Mutating a minibinder against the RutC family protein YjgH

The target was YjgH, a RutC family protein from Cyanophyceae. Its binding site was a mostly helical surface, where leucines, alanines, a phenylalanine and a methionine lay among polar and charged side chains.

Target sequence: MAQNIQRLNPPELGDPSHYGFTNIVLVPAHQTLVFIAGQGGMNQQGNSTDFDSQLSQAFTNLRAALVAVGATPEQVVKITVLSVDHDARKQELISAARNAMWPGDIKPASTLIPVPRLAGEGMLFEIDAMVAIPTPEER

Starting binder, 79 residues: SEKVLEKKQTKDYTALITNKNLYIAFKSDDGVEIKEFNLDDFKLKLDDNDFDSEYEQDGKTLTITIKKKDDEATLTVEL

The two are predicted to dock like this:
């Protein structure tokens, strides 16, 4: 029984690593699944900032959520990225942020969704995550 | 509108040059940091790919040189 998460880029799908994600992530049985709600870039003080600042803060918030559950970035298996008024510059910055968070070969699967608006006024970026961590032993 | 002109990606950083800004994205202790430098502050006008860029990394110090014709800017970023 494999104890490690597997990541696959079949040749038919191309290699998306330069965009900061992988095509397929296999989660072995008996892992604990953690679902992290969407993280925006507006901190607890409600600062409404530009897209770049919100992108950076959203990744900081994601990192904080990972720490809270004892997970590492390499244990993230899937992310969903939401981008308001998406364009080519935002595409490259999001890819750069993913590659900064996941600089090696271990990267999550990813879907990027351009959206007309997020839930909060002034929100420009949001990221959620699905994480797989070893199941603690029962005792 | 801001137009992407060049991207350089390494395991330590991604640099993005547009007609308006230079961005450096890298891993920080708490997540991802993006530093932005307005090219107007360095008197650089980039409206196409007719420029040269040079990236030199010494440990955590990244030096970027952007040159177009007789105009040149050198920037230093701590990663």
């Amino acid at each position: 029984m494999a104890q490690n998460i597997q990541r696959l880029n079949p040749p038919e799908l191309g290699d998306p690593s330069h965009y900061g994600f992988t095509n397929i992530v296999l989660v072995p049985a008996h892992q604990t699944l953690v679902f992290i709600a969407g993280q925006g870039g507006m901190n607890q003080q409600g600062n409404s900032t530009d897209f770049d600042s919100q992108l950076s803060q959203a990744f900081t918030n994601l990192r904080a959520a990972l720490v809270a559950v004892g997970a590492t970035p390499e244990q993230v298996v899937k992310i969903t990225v939401l981008s308001v008024d998406h364009d080519a510059r935002k595409q490259e910055l999001i890819s750069a942020a993913r590659n900064a968070m996941w600089p090696g070969d271990i990267k999550p699967a990813s879907t990027l969704i351009p959206v007309p608006r997020l839930a909060g006024e002034g929100m420009l970026f949001e990221i959620d995550a699905m994480v797989a961590i070893p199941t603690p032993e029962e005792r | 509108s801001e137009k992407v002109l060049e991207k350089k990606q390494t395991k330590d950083y991604t640099a993005l040059i547009t007609n308006k800004n230079l961005y450096i994205a890298f891993k920080s202790d708490d997540g991802v940091e993006i530093k932005e430098f307005n090219l107007d502050d360095f008197k650089l006008k980039l409206d196409d790919n007719d420029f040269d860029s040079e990236y030199e990394q010494d440990g955590k110090t990244l030096t970027i040189t952007i040159k177009k014709k007789d105009d040149e800017a050198t920037l230093t970023v701590e990663l």

All structures and binding outcomes described here were computed rather than measured.

The binder laid its β-strands across the target helices. Binder L16 rested on target E92 and L93, while binder V32 nestled among target F59, A97, A100 and M101. Each step was compared with the template, meaning the best design up to that point. All mutations were in the binder.

The first step made T18→Y/G31→V in the starting design. Binder T18, on strand 2, grazed target R89, and the loop residue G31 lay lightly against target F59, T60, R63 and M101. Binding with this pair was predicted to worsen greatly. No reliable bound arrangement emerged. Both mutations added bulk near the target, so crowding was plausible, but neither could be singled out.

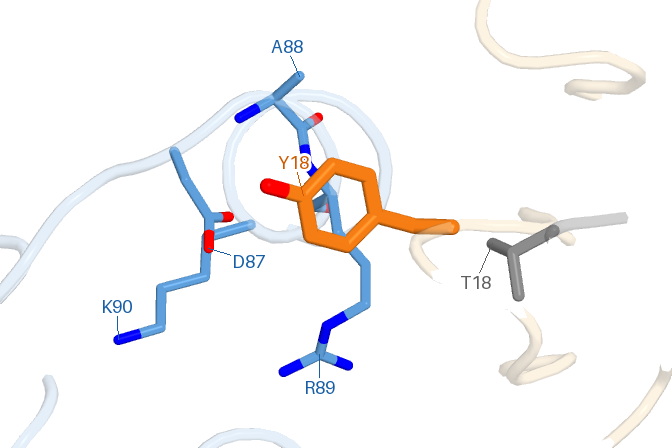
T18→Y overlaid on the earlier pose near target A88 and R89, with the old side chain gray, the new one orange and target residues blue. Only one of the repeated predictions is pictured each time, with dashes for its possible hydrogen bonds; the discussion ignores those that don't recur across predictions.

Step 2 introduced F26→K/I34→L. Binder F26, on strand 3, skimmed target A100, and I34, on strand 4, rested on target L55. In their presence, predicted binding appeared much diminished. The binder adopted another pose, with L34 against target R63 and K26 lacking a stable partner. Losing an aromatic ring or a β-branched residue may have unsettled the sheet.

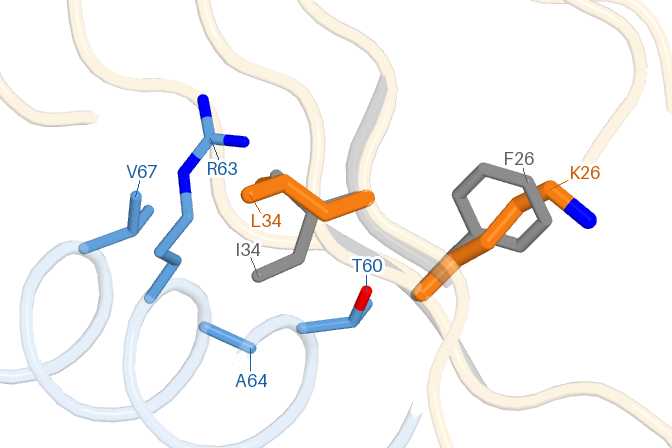
F26→K/I34→L near target T60, R63, A64 and V67, with the old binder overlaid on the new pose.

Step 3 tested A25→T on strand 3, where the alanine sat against target A96. The computation gave far weaker binding. The binder again shifted, and T25 now touched target S56 and hydrogen-bonded to target T60. A larger, partly polar side chain apparently did not favor the original seating in this template.

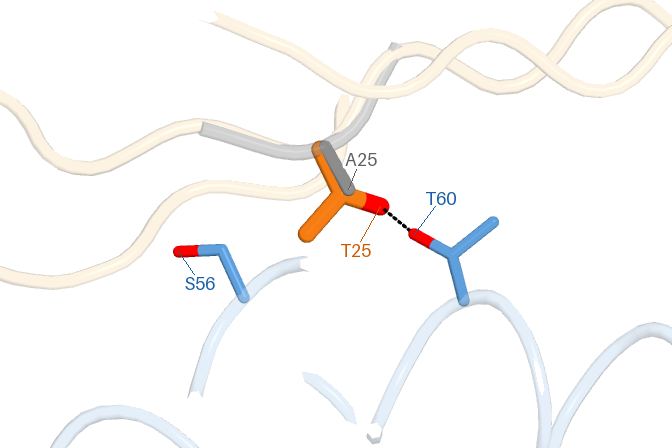
A25→T beside target S56 and T60, with the old binder overlaid on the new pose.

Step 4 combined Q9→T/L16→R. Binder Q9, on strand 1, touched target H18 and N99 and hydrogen-bonded to the latter, while L16, on strand 2, covered target E92 and L93. Binding with these mutations was predicted to fall sharply, and the binder could not be placed with confidence. Arginine probably suited the nonpolar surface of target L93 poorly, although the shorter side chain at position 9 may also have contributed.

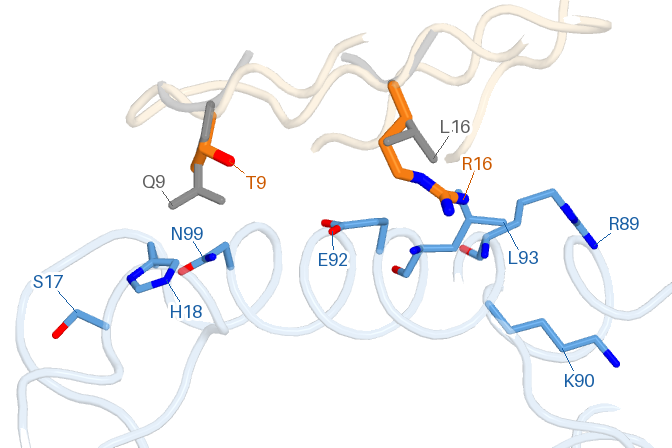
Q9→T/L16→R overlaid on the earlier pose, with target H18, R89, E92, L93 and N99.

Step 5 made Q9→E/E54→D, changing the binder's partner for target H18 and N99 along with a strand 5 residue that had no lasting target contact. With both present, modelled binding appeared greatly diminished. Binder E9 kept the hydrogen bond to target N99 but lost the packing there and on target H18, and D54 stayed off the interface. A charged carboxylate may have been harder to shield from water than the amide.

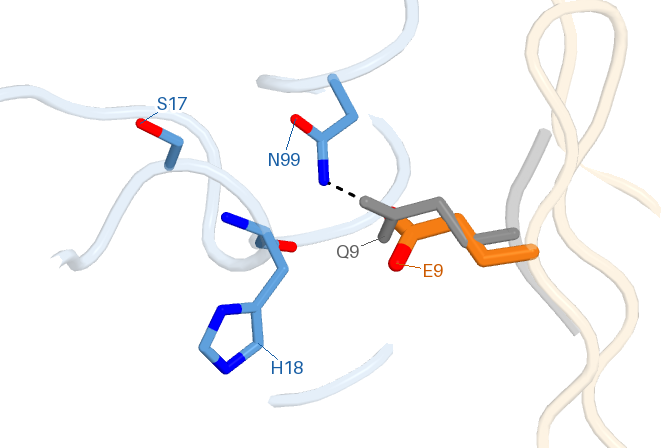
Q9→E with target S17, H18 and N99.

Step 6 tried Q9→E/Y55→L, pairing the same change beside target N99 with another at a strand 5 position clear of the target. Weaker binding was computed. Binder E9 both touched and hydrogen-bonded to target N99, and L55 found no partner. The retained packing might explain the smaller loss than in step 5, but the accompanying mutations also differed.

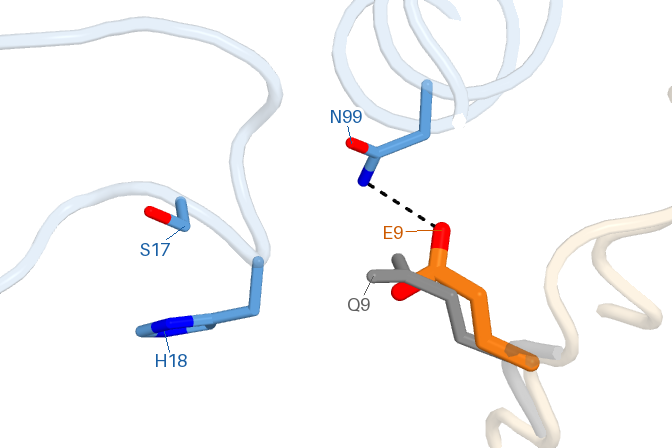
Q9→E beside target S17, H18 and N99.

Step 7 made Y23→L on strand 3. The tyrosine had lain against target R89 and L93 and hydrogen-bonded to the arginine. Binding with Y23→L was predicted to improve, and this design became the template. Binder L23 only brushed target D52 and R89, but binder I34 gained contact with target L93. Removing the ring may have let neighboring nonpolar groups settle closer together.

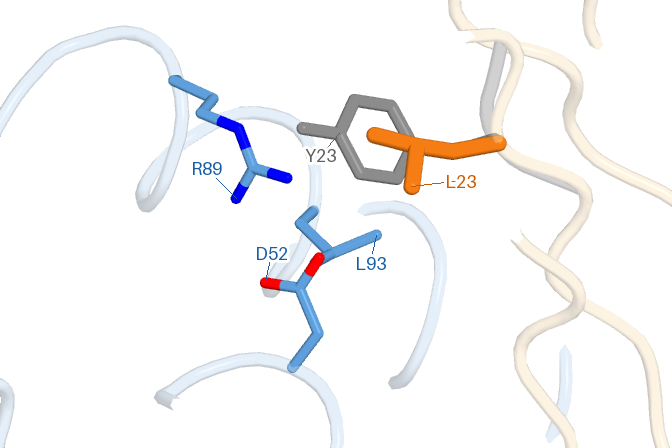
Y23→L among target D52, R89 and L93.

Step 8 repeated A25→T, opposite target A96, now with leucine at binder position 23. In its presence, predicted binding appeared severely reduced, and no dependable pose was found. The branched threonine may have been difficult to fit where alanine had allowed the sheet to approach the helix closely.

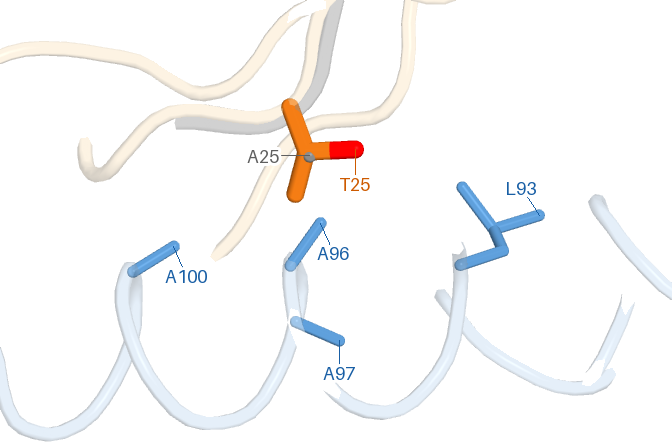
A25→T overlaid on the earlier pose, with target L93, A96, A97 and A100.

Step 9 introduced G31→Q/E33→H. Binder G31 made glancing contact with target F59, R63 and M101, as did E33, on strand 4, with target S56. The computed result was weaker binding. Binder Q31 leaned on target T60, H33 remained marginal, and binder D30 gained a salt bridge to target R63. These added contacts did not explain the loss, though the loop may have needed the backbone freedom of glycine.

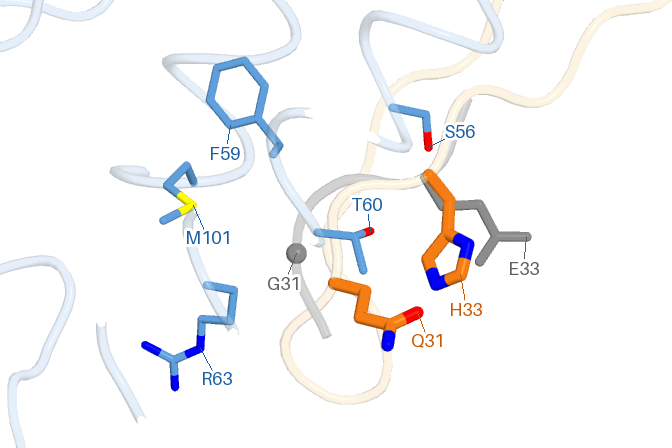
G31→Q/E33→H with target S56, F59, T60, R63 and M101.

Step 10 combined A25→T/E36→R. Binder A25 still rested on target A96, and E36, on strand 4, held its negative charge near that of target D52. Binding with this pair was predicted to improve, and both mutations entered the template. Binder T25 sat on target A96, while R36 formed salt bridges with target D50 and D52, despite approaching the positive target R89. Since A25→T alone had fared badly in the same template, the gain pointed to E36→R. Turning repulsion into attraction probably anchored the binder well enough to accommodate the threonine.

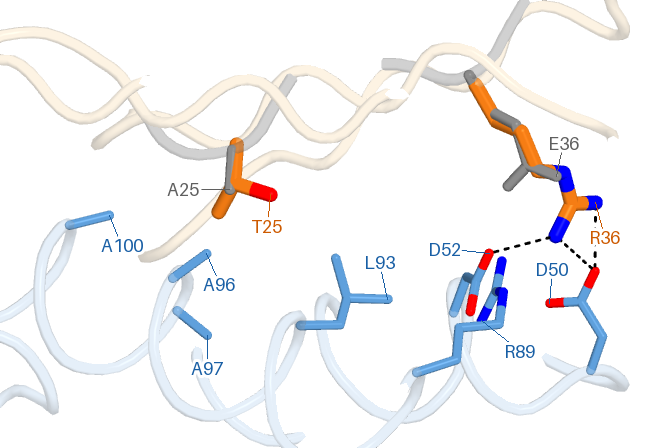
A25→T/E36→R with target D50, D52, R89 and A96.

Step 11 tested Q9→M, replacing a glutamine that touched and hydrogen-bonded to target N99. In the presence of methionine, predicted binding appeared essentially unaffected, and the template kept Q9. Binder M9 lay against target H18 and N99. Packing by a long, flexible side chain seemed to compensate for the missing hydrogen bond.

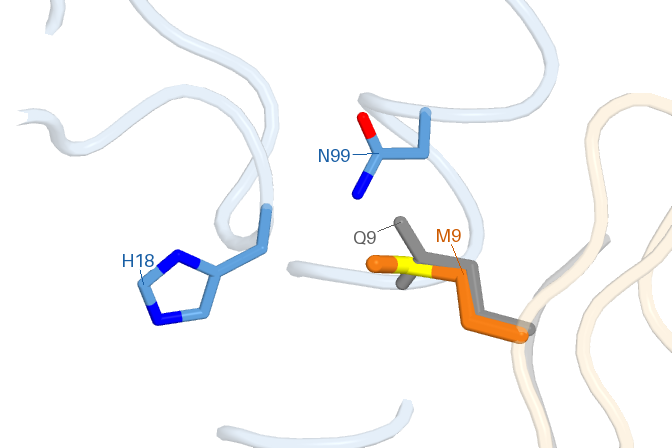
Q9→M with target H18 and N99.

Step 12 made Q9→L/T14→L. Binder Q9 engaged target N99, and T14, on strand 2, met target A96. Much weaker binding was computed for the pair. Binder L9 reached only target H18, while L14 stayed on target A96. Binder K7 and K27 gained packing on target E92 and A100, respectively, but I34 lost its contact with target S56. Releasing target N99 or enlarging position 14 may have disturbed the seating of the sheet.

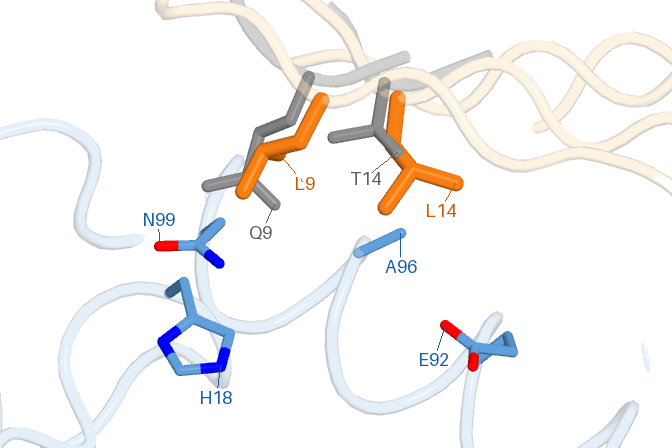
Q9→L/T14→L with target H18, E92, A96 and N99.

Step 13 introduced T25→Y at the binder position resting on target A96. Binding with tyrosine there was predicted to worsen markedly, and the placement of the binder became uncertain. Consistent with the conditional tolerance of threonine, the space against the helix was probably too tight for an aromatic ring.

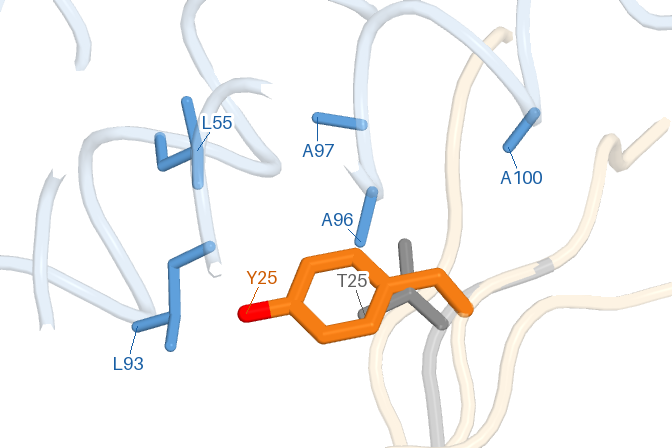
T25→Y with target L55, L93, A96, A97 and A100.

Step 14 made L23→Y/F26→Q. Binder L23 had only slight contact with target D52, R89 and L93, as had F26 with target A100. In their presence, predicted binding appeared enhanced, and both mutations were carried forward. Binder Y23 pressed against all three of its target neighbors and regained the hydrogen bond to target R89, while Q26 remained peripheral. Binder R36 added packing on target D52 and no longer lay close to target R89. Binder V4 gained contact with target A88, although I34 lost target L93.

Tyrosine may have fitted better beside binder R36 than beside the original E36, which would reconcile this result with step 7. However, position 25 had also changed since then, and F26→Q was never tested alone, so the gain could not be assigned to tyrosine.

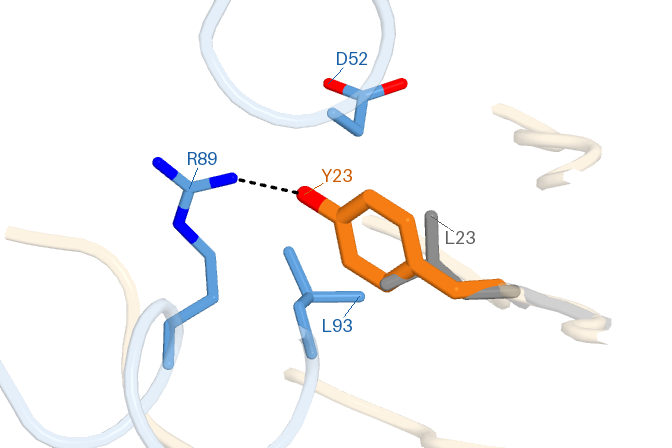
L23→Y among target D52, R89 and L93.

Step 15 tried Q9→N/K27→F. Binder Q9 hydrogen-bonded to target N99, and K27, on strand 3, just reached target A100. The calculation gave far weaker binding. Binder F27 lay on target A100 and M101, but N9 held no persistent contact. Asparagine, one methylene shorter than glutamine, probably fell short of its partner, though the new ring could also have carried a cost.

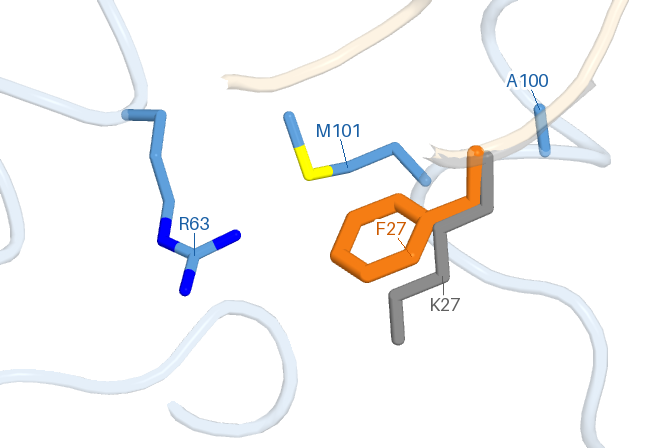
K27→F with target R63, A100 and M101.

Step 16 combined Q9→E/G31→K, altering the binder's hydrogen-bond partner for target N99 and the glycine bordering target F59, R63 and M101. Binding with these mutations was predicted to worsen. Binder E9 preserved the hydrogen bond, and K31 merely grazed target R63. The charge at position 9, the loss of glycine or a lysine near an arginine could each have contributed.

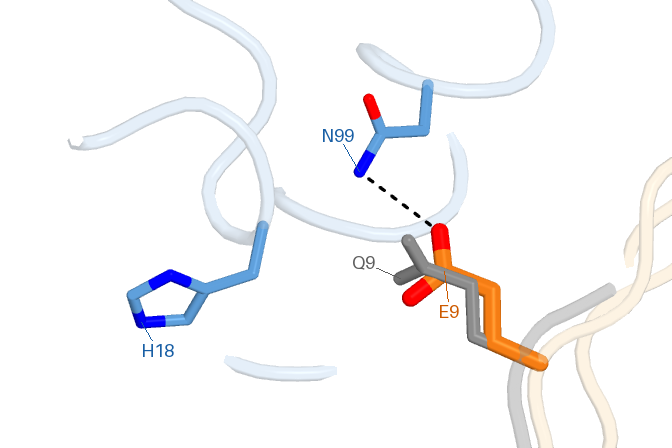
Q9→E with target H18 and N99.

The best design was the template from step 14. It carried A25→T/F26→Q/E36→R relative to the start, position 23 having returned to tyrosine. Its predicted binding was far better than that of the starting design, and its interface was modelled with confidence.

Final binder: SEKVLEKKQTKDYTALITNKNLYITQKSDDGVEIKRFNLDDFKLKLDDNDFDSEYEQDGKTLTITIKKKDDEATLTVEL

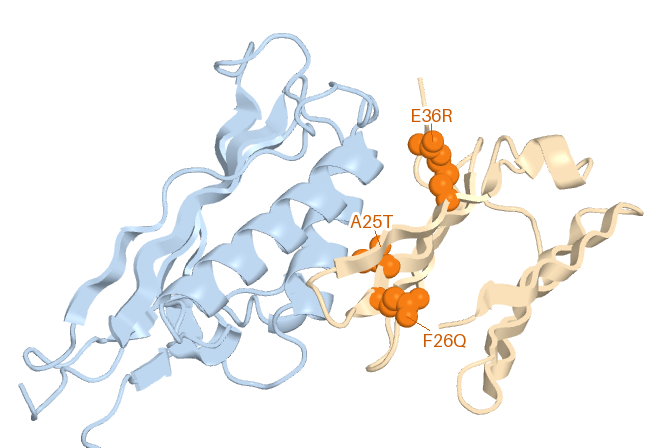
The final complex, with the target pale blue, the binder pale orange and the side chains of A25→T/F26→Q/E36→R as orange spheres.

Overall, the predictions favored a sheet presenting compact, largely nonpolar side chains to the target helices. Binder T14 and T25 met target A96, L16 covered target E92 and L93, and I34 lay on target D52, L55 and S56. Binder V32 occupied the patch formed by target F59, A97, A100 and M101, with a backbone hydrogen bond to target S56. Around this center, the favored charges were complementary: binder E2 for target R89, binder K7 for target E92 and, best supported by the steps, arginine at binder position 36 for target D50 and D52. Binder V4 added packing on target A88, R89 and E92.

At binder position 9, the predictions favored a long, neutral side chain that reached target N99, either glutamine or methionine. Position 23 accepted leucine or tyrosine, apparently depending on its surroundings. Position 25 needed to stay small, with threonine tolerated only alongside R36. The clearest things to avoid were a ring at position 25 and an acid at position 36. Less certainly, because they were tested only in pairs, the predictions also disfavored a charged or shortened residue at position 9, arginine at position 16 and replacement of the loop glycine at position 31.